# Comparing antibody variants against an EthD domain-containing protein

Target, a bacterial EthD domain-containing protein: MIKVIAYYKNVEGKKFDIDYYLKKHLPFVQQICGESLKKISVDRGLFGNEPNSMPVYINVTHLYFENMDSFQSAMVPHFNKIFEDSPNFTDIEPVMQISEIIK

Starting antibody Fv, numbered sequentially along each chain: VH: QVQLVQSGAEVKKPGSSVKVSCKASGGTSRFIMSNWVRQAPGQGLEWMGGIFHILDFINYAQKFQGRVTITADKSTSTAYMELSSLRSEDTAVYYCARWETGDDKVGDAFAVWGQGTTVTVSS VL: QSVLTQPPSASGTPGQRVTISCSGSSSNIGAYDVNWYQQLPGTAPKLLIYDNNERPSGVPDRFSGSKSGTSASLAISGLQSEDEADYYCAAYDISLNAEVFGGGIKLTVL

Here is the predicted structure of the unmutated complex.
Amino acid sequence: MIKVIAYYKNVEGKKFDIDYYLKKHLPFVQQICGESLKKISVDRGLFGNEPNSMPVYINVTHLYFENMDSFQSAMVPHFNKIFEDSPNFTDIEPVMQISEIIK
Amino acid sequence: QVQLVQSGAEVKKPGSSVKVSCKASGGTSRFIMSNWVRQAPGQGLEWMGGIFHILDFINYAQKFQGRVTITADKSTSTAYMELSSLRSEDTAVYYCARWETGDDKVGDAFAVWGQGTTVTVSS
Amino acid sequence: QSVLTQPPSASGTPGQRVTISCSGSSSNIGAYDVNWYQQLPGTAPKLLIYDNNERPSGVPDRFSGSKSGTSASLAISGLQSEDEADYYCAAYDISLNAEVFGGGIKLTVL
């Protein structure tokens, strides 16, 4: 099983509309991907690793797929549509990574 | 308005390689994906592959697997396509194209195209 | 042999309405949105229609697209001499894991 991870950096002056993200954006992503998108996990940043520091990321989102082929067939062909929705919830450009779940 | 400017025409011998560049300038693009499409003389359009810049995820058409290499340099907003083991049937115009948006939505379509790079393979 | 099938040519007279077809399968048009490109002689392709029926800025409203099942259509109303070009349909194909084009259709304005 693999994860596609979107990291939204905590940057002073930038916005992240969590209500739109949870109620509109992620349901739209789920609809696009259908049953290939097995699970969504959304993390709110609490703290960084330095004493009393703000979190490094305001939001981290995990999208779970069975394998690379499933991700490539379900999500990749629609990536521009998905990113065209970004201005509706954020002006933060995400950092993204694909990871294999090993435990 | 984003523009894609490609490297100049090339004449190559069979068995050699060619590397075509595609530089984005102007506008405020997110630089999401670059695609490569070729057109042989008198023929239709043929997708060769593309790169998702945000993930460095590359997808090649099976016909070109093993001969084509697509890369990008985000710092210069430039994508590259290298085709190796050239044959005479690789003579074509090579286009770069993007899912480029300024304020306009274009879905997952190739909204912006380079001017094309003519590659001639002859002995 | 193209994955998406278009007739090789079409013609019309100025002011006429012309419909250009594109046939695919469940692995492409049946599952993914269709885009249309116009190519004037000696030039790069230009996006004409995206997401089956949407026009980018600057494309006249006499161009329209539609999709039904595994087939798509481009309609041109009020045909003009400047519409003489090659027209390509395109979609993603899941079985090939690739973007695919129709063979192109040469539209002649008589």

All structures and binding effects here are computed rather than measured, and may be mistaken.

## 1. Heavy F57H/light D51E

Heavy F57 in CDR-H2 rests against target Q72 and V76, and light D51 in CDR-L2 forms a salt bridge with target K81. What is your verdict on F57H/D51E: tighter, looser or the same binding?

Prediction: About the same. H57 hydrogen-bonds to target Q72, E51 only grazes target K81, and heavy I54 gains contact with target P94. Gains and losses may cancel. The start remains the working design.

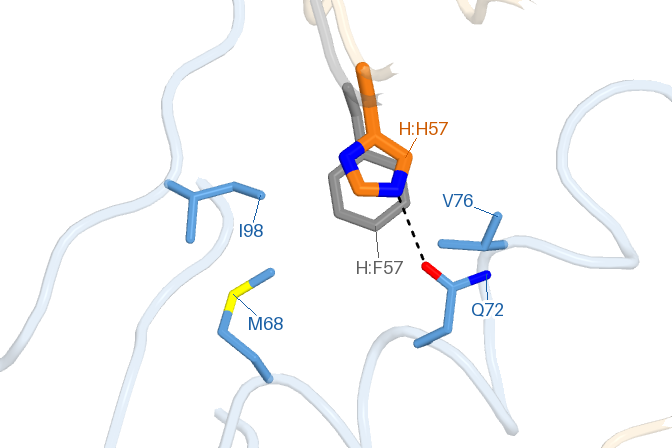
Heavy F57H, old side chain gray and new orange, with target M68, Q72, V76 and I98 in blue. Only one of the repeated predictions is pictured each time, with dashes for its possible hydrogen bonds; a bond that most other predictions lack is treated as absent in the text.

## 2. Heavy R30D

Heavy R30 in CDR-H1 hydrogen-bonds to the backbone of target F83. Would R30D make binding worse or better?

Prediction: Worse. The complex cannot be modelled reliably. An aspartate side chain cannot donate that hydrogen bond, and nearby target E84 and E93 may repel it.

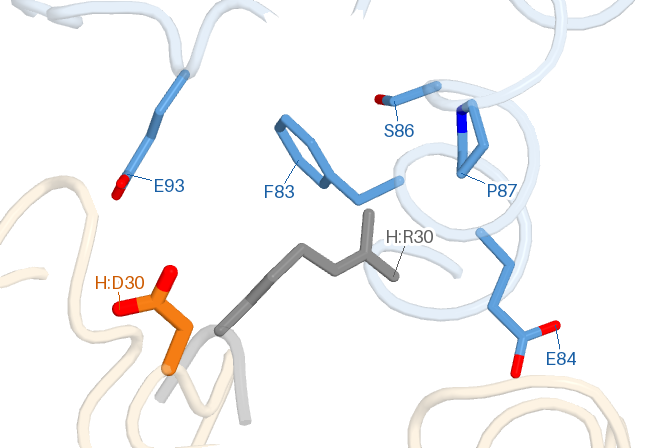
Heavy R30D with target F83, E84, S86, P87 and E93.

## 3. Heavy R30N/G107Y

Heavy R30 bonds to target F83, while the backbone of heavy G107 in CDR-H3 hydrogen-bonds to target N80. Is R30N/G107Y predicted to bind more strongly?

Prediction: No, it appears to bind far more weakly. No dependable structure emerges, so contacts cannot explain the loss, and neither substitution can be singled out.

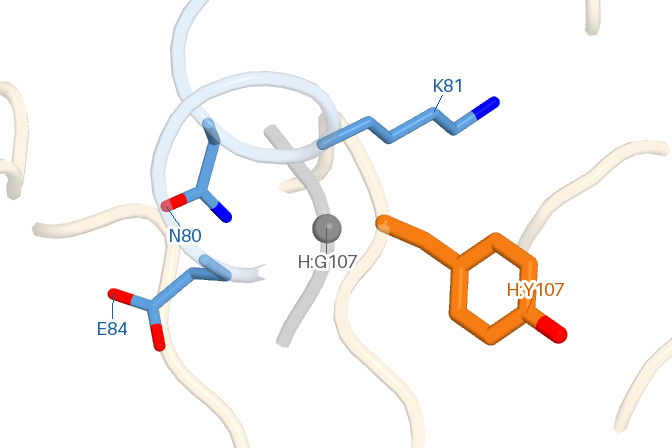
Heavy G107Y with target N80, K81 and E84.

## 4. Light I94T

Light I94 in CDR-L3 lies against target S73. Does I94T leave binding tighter, looser or the same?

Prediction: Tighter. T94 hardly reaches target S73, so added contact is not the explanation. A smaller, polar side chain may suit this polar spot. I94T enters the working design.

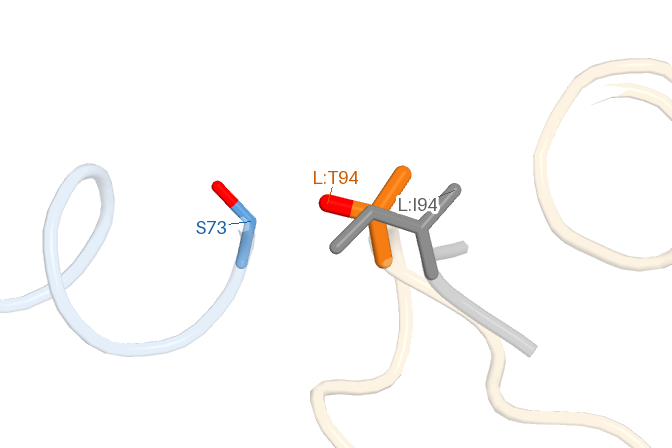
Light I94T with target S73.

## 5. Heavy L55I

Heavy L55 in CDR-H2 contacts M96 and Q97 on a target strand. Would L55I make binding worse or better?

Prediction: Worse. I55 keeps target M96 but loses Q97, although light T94 gains a hydrogen bond to target S73. Isoleucine branches closer to the backbone and probably fits the strand less well.

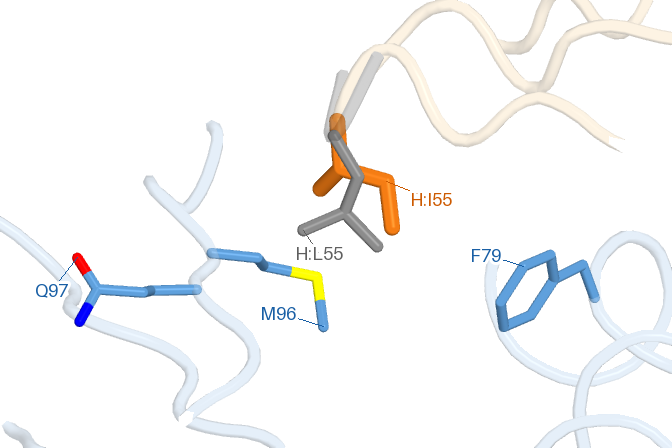
Heavy L55I with target F79, M96 and Q97.

## 6. Heavy T101H

Heavy T101 in CDR-H3 just brushes target N80. Is T101H expected to bind more strongly?

Prediction: No, it appears comparable. H101 makes no lasting target contact, suggesting that neither residue contributes much here. The working design keeps threonine.

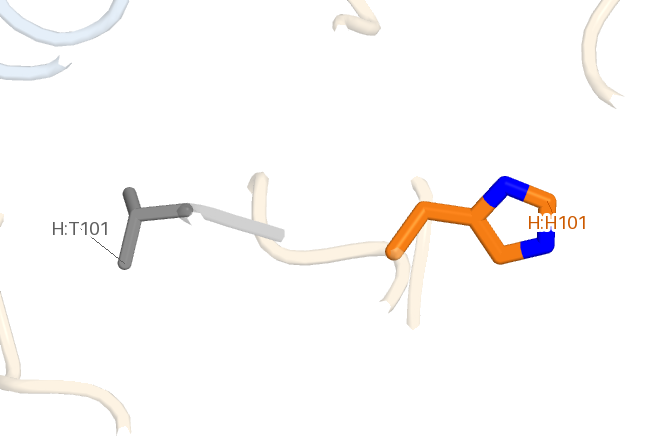
Heavy T101H, with the old binder overlaid on the new pose and no target residue near enough to draw.

## 7. Heavy W99I

Heavy W99 in CDR-H3 leans on the target's helical F79 and N80. What is your verdict on W99I: tighter, looser or the same?

Prediction: About the same. I99 retains target N80 and gives up F79, so the large ring seems dispensable. The substitution is not carried forward.

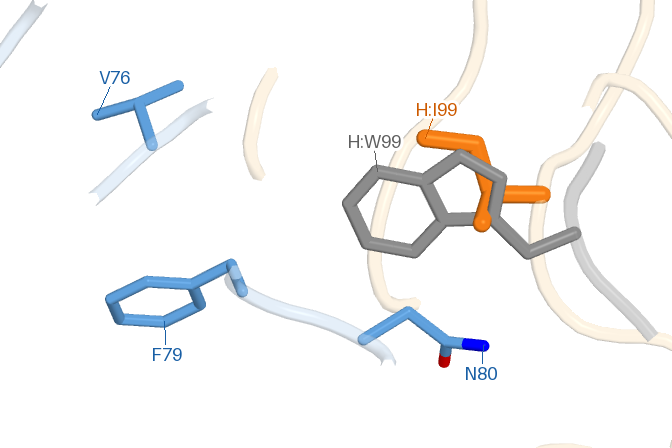
Heavy W99I with target V76, F79 and N80.

## 8. Light Y92G

Light Y92 in CDR-L3 sits against P77 in a target loop. Would Y92G make binding worse or better?

Prediction: Worse. G92 has no stable target contact. Heavy W99 picks up target P77, light Y32 reaches target H78, and heavy D108 rearranges its bonds. These shifts apparently cannot replace an aromatic ring against proline.

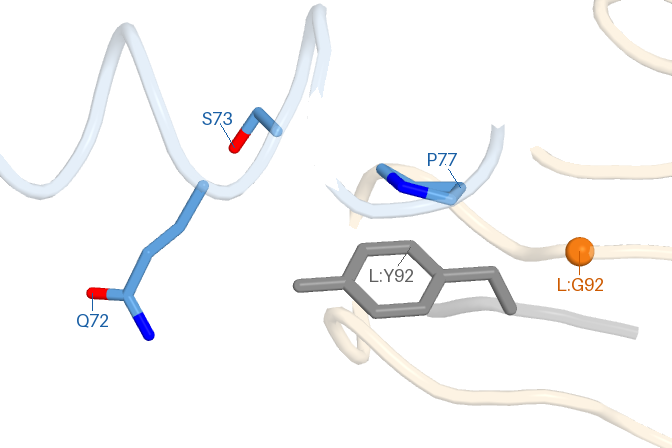
Light Y92G with target Q72, S73 and P77.

## 9. Heavy T101Y/D108Q

Heavy T101 grazes target N80. Heavy D108, also in CDR-H3, contacts target P77, H78, N80 and K81 and hydrogen-bonds to the target backbone at F79 and N80. Is T101Y/D108Q predicted to bind more strongly?

Prediction: No, it appears to bind far more weakly. The antibody cannot be placed with confidence. Disrupting aspartate's backbone bonds is a plausible cause, but the added tyrosine may also matter.

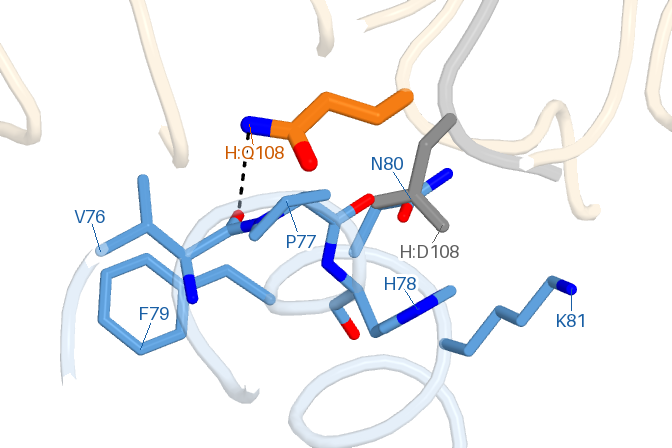
Heavy D108Q with target V76 through K81.

## 10. Heavy F52I/light Y32N

Heavy F52 in CDR-H2 meets target F79 and F83. Light Y32 in CDR-L1 touches target P77 and hydrogen-bonds to the backbone of target S73. Is binding with F52I/Y32N tighter, looser or the same?

Prediction: Tighter. I52 contacts target V76 and F79, while N32 only skims target P77 and H78. Heavy I54 and L55 gain target F79, and light T94 gains target S73. The smaller residues may let CDR-H2 settle around this hydrophobic patch. Both join the working design, their separate effects unknown.

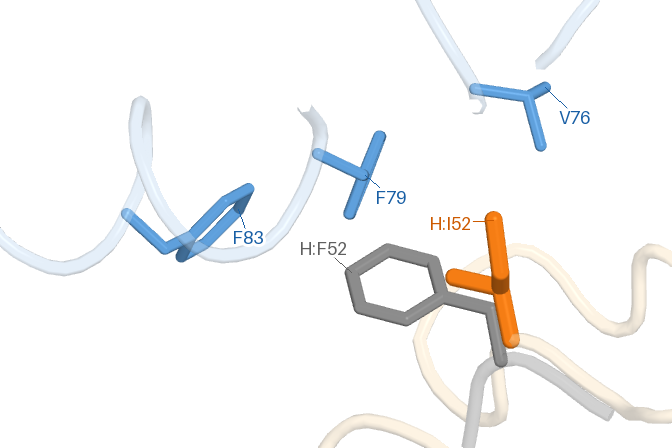
Heavy F52I with target V76, F79 and F83.

## 11. Light D33S/D51Y

Light D33 in CDR-L1 and light D51 both form salt bridges with target K81. Would D33S/D51Y make binding worse or better?

Prediction: Much worse. S33 loses steady contact, Y51 lies against target K81, and heavy D108 loses its bond to that lysine's backbone. Removing both acids probably leaves the positive charge poorly compensated.

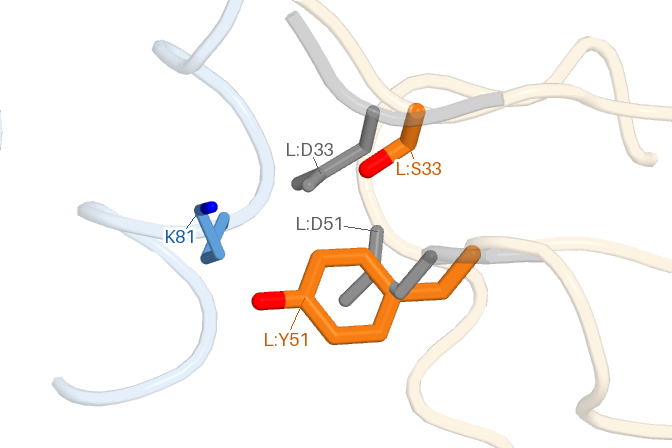
Light D33S/D51Y with target K81.

## 12. Heavy L55I/light N32W

Heavy L55 now contacts target F79, M96, Q97 and I98, and light N32 skims target P77 and H78. Is L55I/N32W expected to bind more strongly?

Prediction: No, it appears to bind far more weakly. I55 trades target Q97 for F71, and W32 presses against target P77 and H78. Heavy D108 gains a salt bridge to target K81 but loses its bonds to the target backbone at F79 and N80. L55I is unfavorable alone, and tryptophan's bulk may add to the cost.

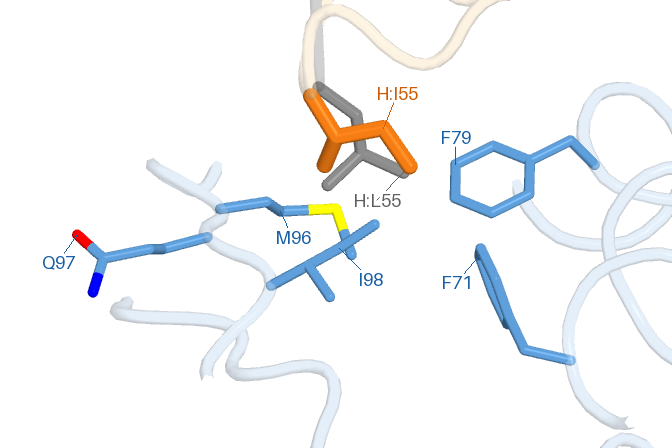
Heavy L55I with target F71, F79, M96, Q97 and I98.

## 13. Heavy R30N/light Y92L

Heavy R30 now touches target F83 and forms a salt bridge with target E93, while light Y92 contacts target P77. What is your verdict on R30N/Y92L: tighter, looser or the same?

Prediction: Much looser. N30 has no lasting target contact. L92 still meets target P77, but heavy D108 loses that proline and its bond to the target F79 backbone. Losing the salt bridge and the aromatic ring may both contribute.

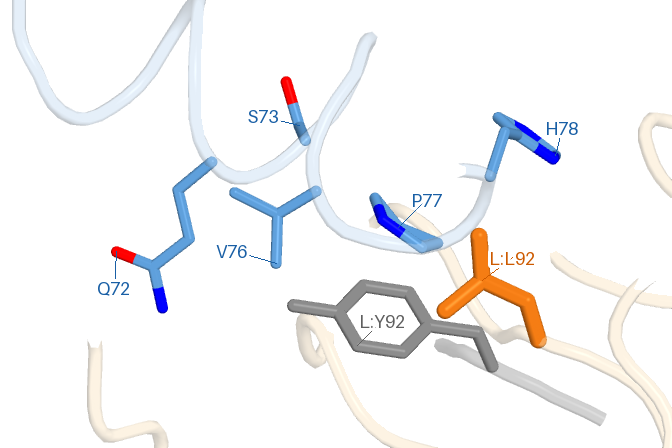
Light Y92L with target Q72, S73, V76, P77 and H78.

## 14. Heavy R30M/L55E

Heavy R30 engages target F83 and E93, and heavy L55 spans target F79 and M96 through I98. Would R30M/L55E make binding worse or better?

Prediction: Much worse. M30 touches target F83, E93 and P94 but cannot form a salt bridge. E55 falls out of steady contact, and heavy I54 loses target F79, F83 and M96. A charge probably disrupts this hydrophobic patch, though neither substitution is tested alone.

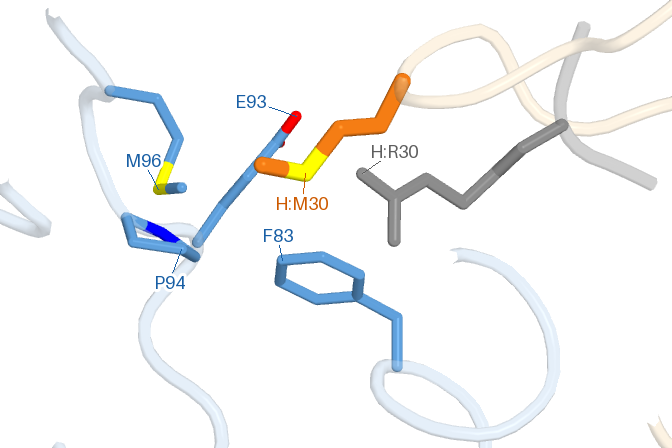
Heavy R30M, with the old binder overlaid on the new pose, beside target F83, E93, P94 and M96.

## 15. Heavy G107N/light N32F

The heavy G107 backbone hydrogen-bonds to target N80 and E84, and light N32 brushes target P77 and H78. Is G107N/N32F predicted to bind more strongly?

Prediction: No, it appears to bind far more weakly. N107 bonds only to target N80, and F32 rests on target P77. Target E84 also loses its contact with heavy K105 and its bond to the heavy V106 backbone, though V106 now lies against it. The lost bonds may explain the drop, with either substitution possibly responsible.

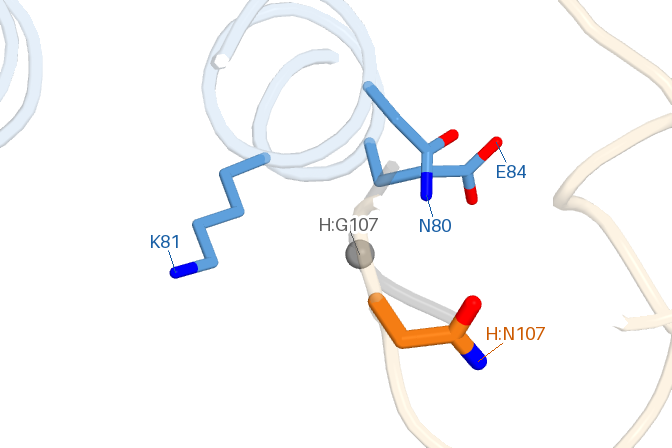
Heavy G107N with target N80, K81 and E84.

## 16. Heavy W99T/K105A

In CDR-H3, heavy W99 contacts target F79 and N80, and heavy K105 contacts target E84. Does W99T/K105A leave binding tighter, looser or the same?

Prediction: Tighter. T99 and the heavy E100 backbone hydrogen-bond to target N80, while A105 and heavy T101 touch target E84. Backbone bonding to that glutamate moves from heavy V106 and G107 to heavy G102. Together, the smaller side chains may let the loop reseat along the helix. Both enter the working design.

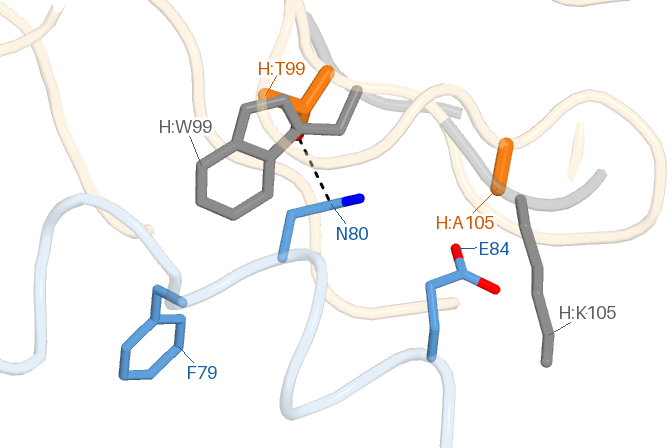
Heavy W99T/K105A with target F79, N80 and E84.

## 17. Heavy E100N/light Y92D

The backbone of heavy E100 in CDR-H3 bonds to target N80. Light Y92 now covers target V76 and P77 and hydrogen-bonds to the target Q72 backbone. Would E100N/Y92D make binding worse or better?

Prediction: Worse. N100 preserves its backbone bond, but D92 retains only target P77. The missing tyrosine is the likelier cause, consistent with light Y92G, although E100N may contribute.

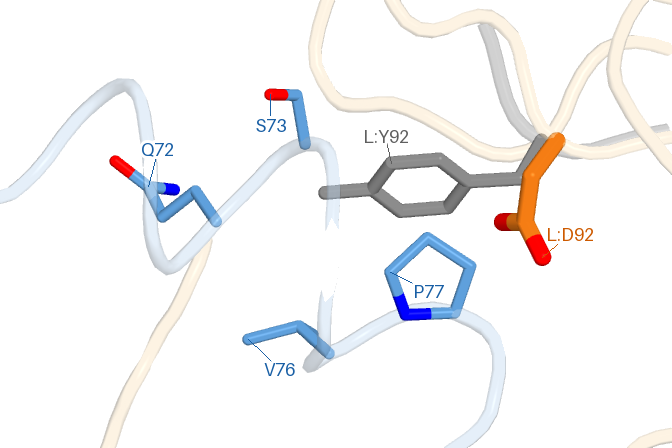
Light Y92D with target Q72, S73, V76 and P77.

## 18. Heavy G107H/light N97F

The heavy G107 backbone bonds to target N80, and light N97 in CDR-L3 touches target Q72. Is G107H/N97F expected to bind more strongly?

Prediction: Yes, it appears to bind more strongly. H107 keeps that bond, contacts target K81, and hydrogen-bonds to target E84 through both backbone and side chain. F97 spreads across target D69, Q72 and S73. This broader helix coverage apparently outweighs losing the heavy G102 bond to target E84 and the light D33 and D51 salt bridges to target K81. Both substitutions are kept.

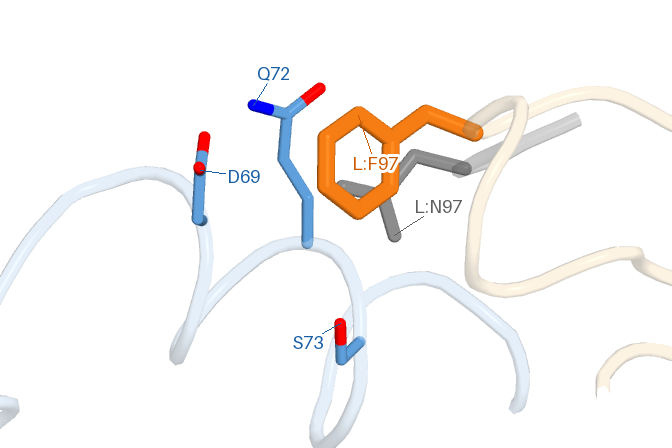
Light N97F with target D69, Q72 and S73.

## What this target wants from a binder

Variant 18 is the best overall and is predicted to bind far better than the start, with a confidently modelled interface. It carries heavy F52I/W99T/K105A/G107H and light Y32N/I94T/N97F.

Final sequence: VH: QVQLVQSGAEVKKPGSSVKVSCKASGGTSRFIMSNWVRQAPGQGLEWMGGIIHILDFINYAQKFQGRVTITADKSTSTAYMELSSLRSEDTAVYYCARTETGDDAVHDAFAVWGQGTTVTVSS VL: QSVLTQPPSASGTPGQRVTISCSGSSSNIGANDVNWYQQLPGTAPKLLIYDNNERPSGVPDRFSGSKSGTSASLAISGLQSEDEADYYCAAYDTSLFAEVFGGGIKLTVL

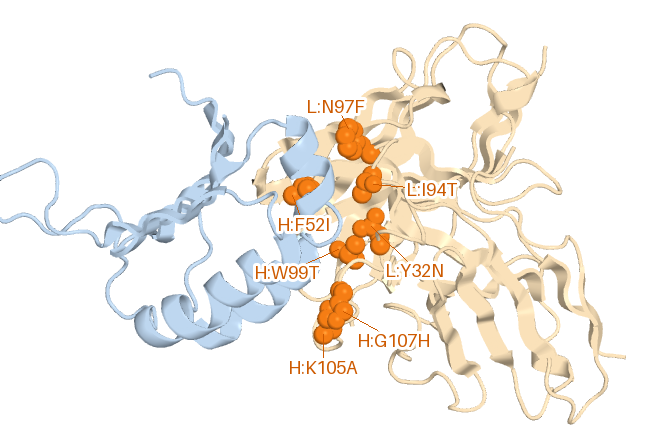
The final complex, target pale blue and binder pale orange, with side chains that differ from the start as orange spheres.

The predictions favor a hydrophobic CDR-H2: heavy I52, I54 and L55 around target F79 and the adjoining strand, with heavy F57 against target M68, F71 and Q72. Shape seems to matter too, since leucine outperforms isoleucine at heavy 55.

Along target N80, K81 and E84, they favor a CDR-H3 rich in hydrogen bonds, with heavy D108 gripping the target backbone, compact heavy T99 and A105, and heavy H107 reaching the glutamate. On the light chain, they favor aromatic Y92 over target V76 and P77, small polar T94 beside target S73, and aromatic F97 along the helix. Of the retained substitutions, only light I94T is tested alone.

The predictions discourage replacing light Y92, or heavy R30 even though it is absent from the final contacts. On evidence from paired substitutions, they also discourage an acid at heavy 55, glutamine at heavy 108, tyrosine or asparagine at heavy 107, large aromatics at light 32, and removing both light-chain acids near target K81.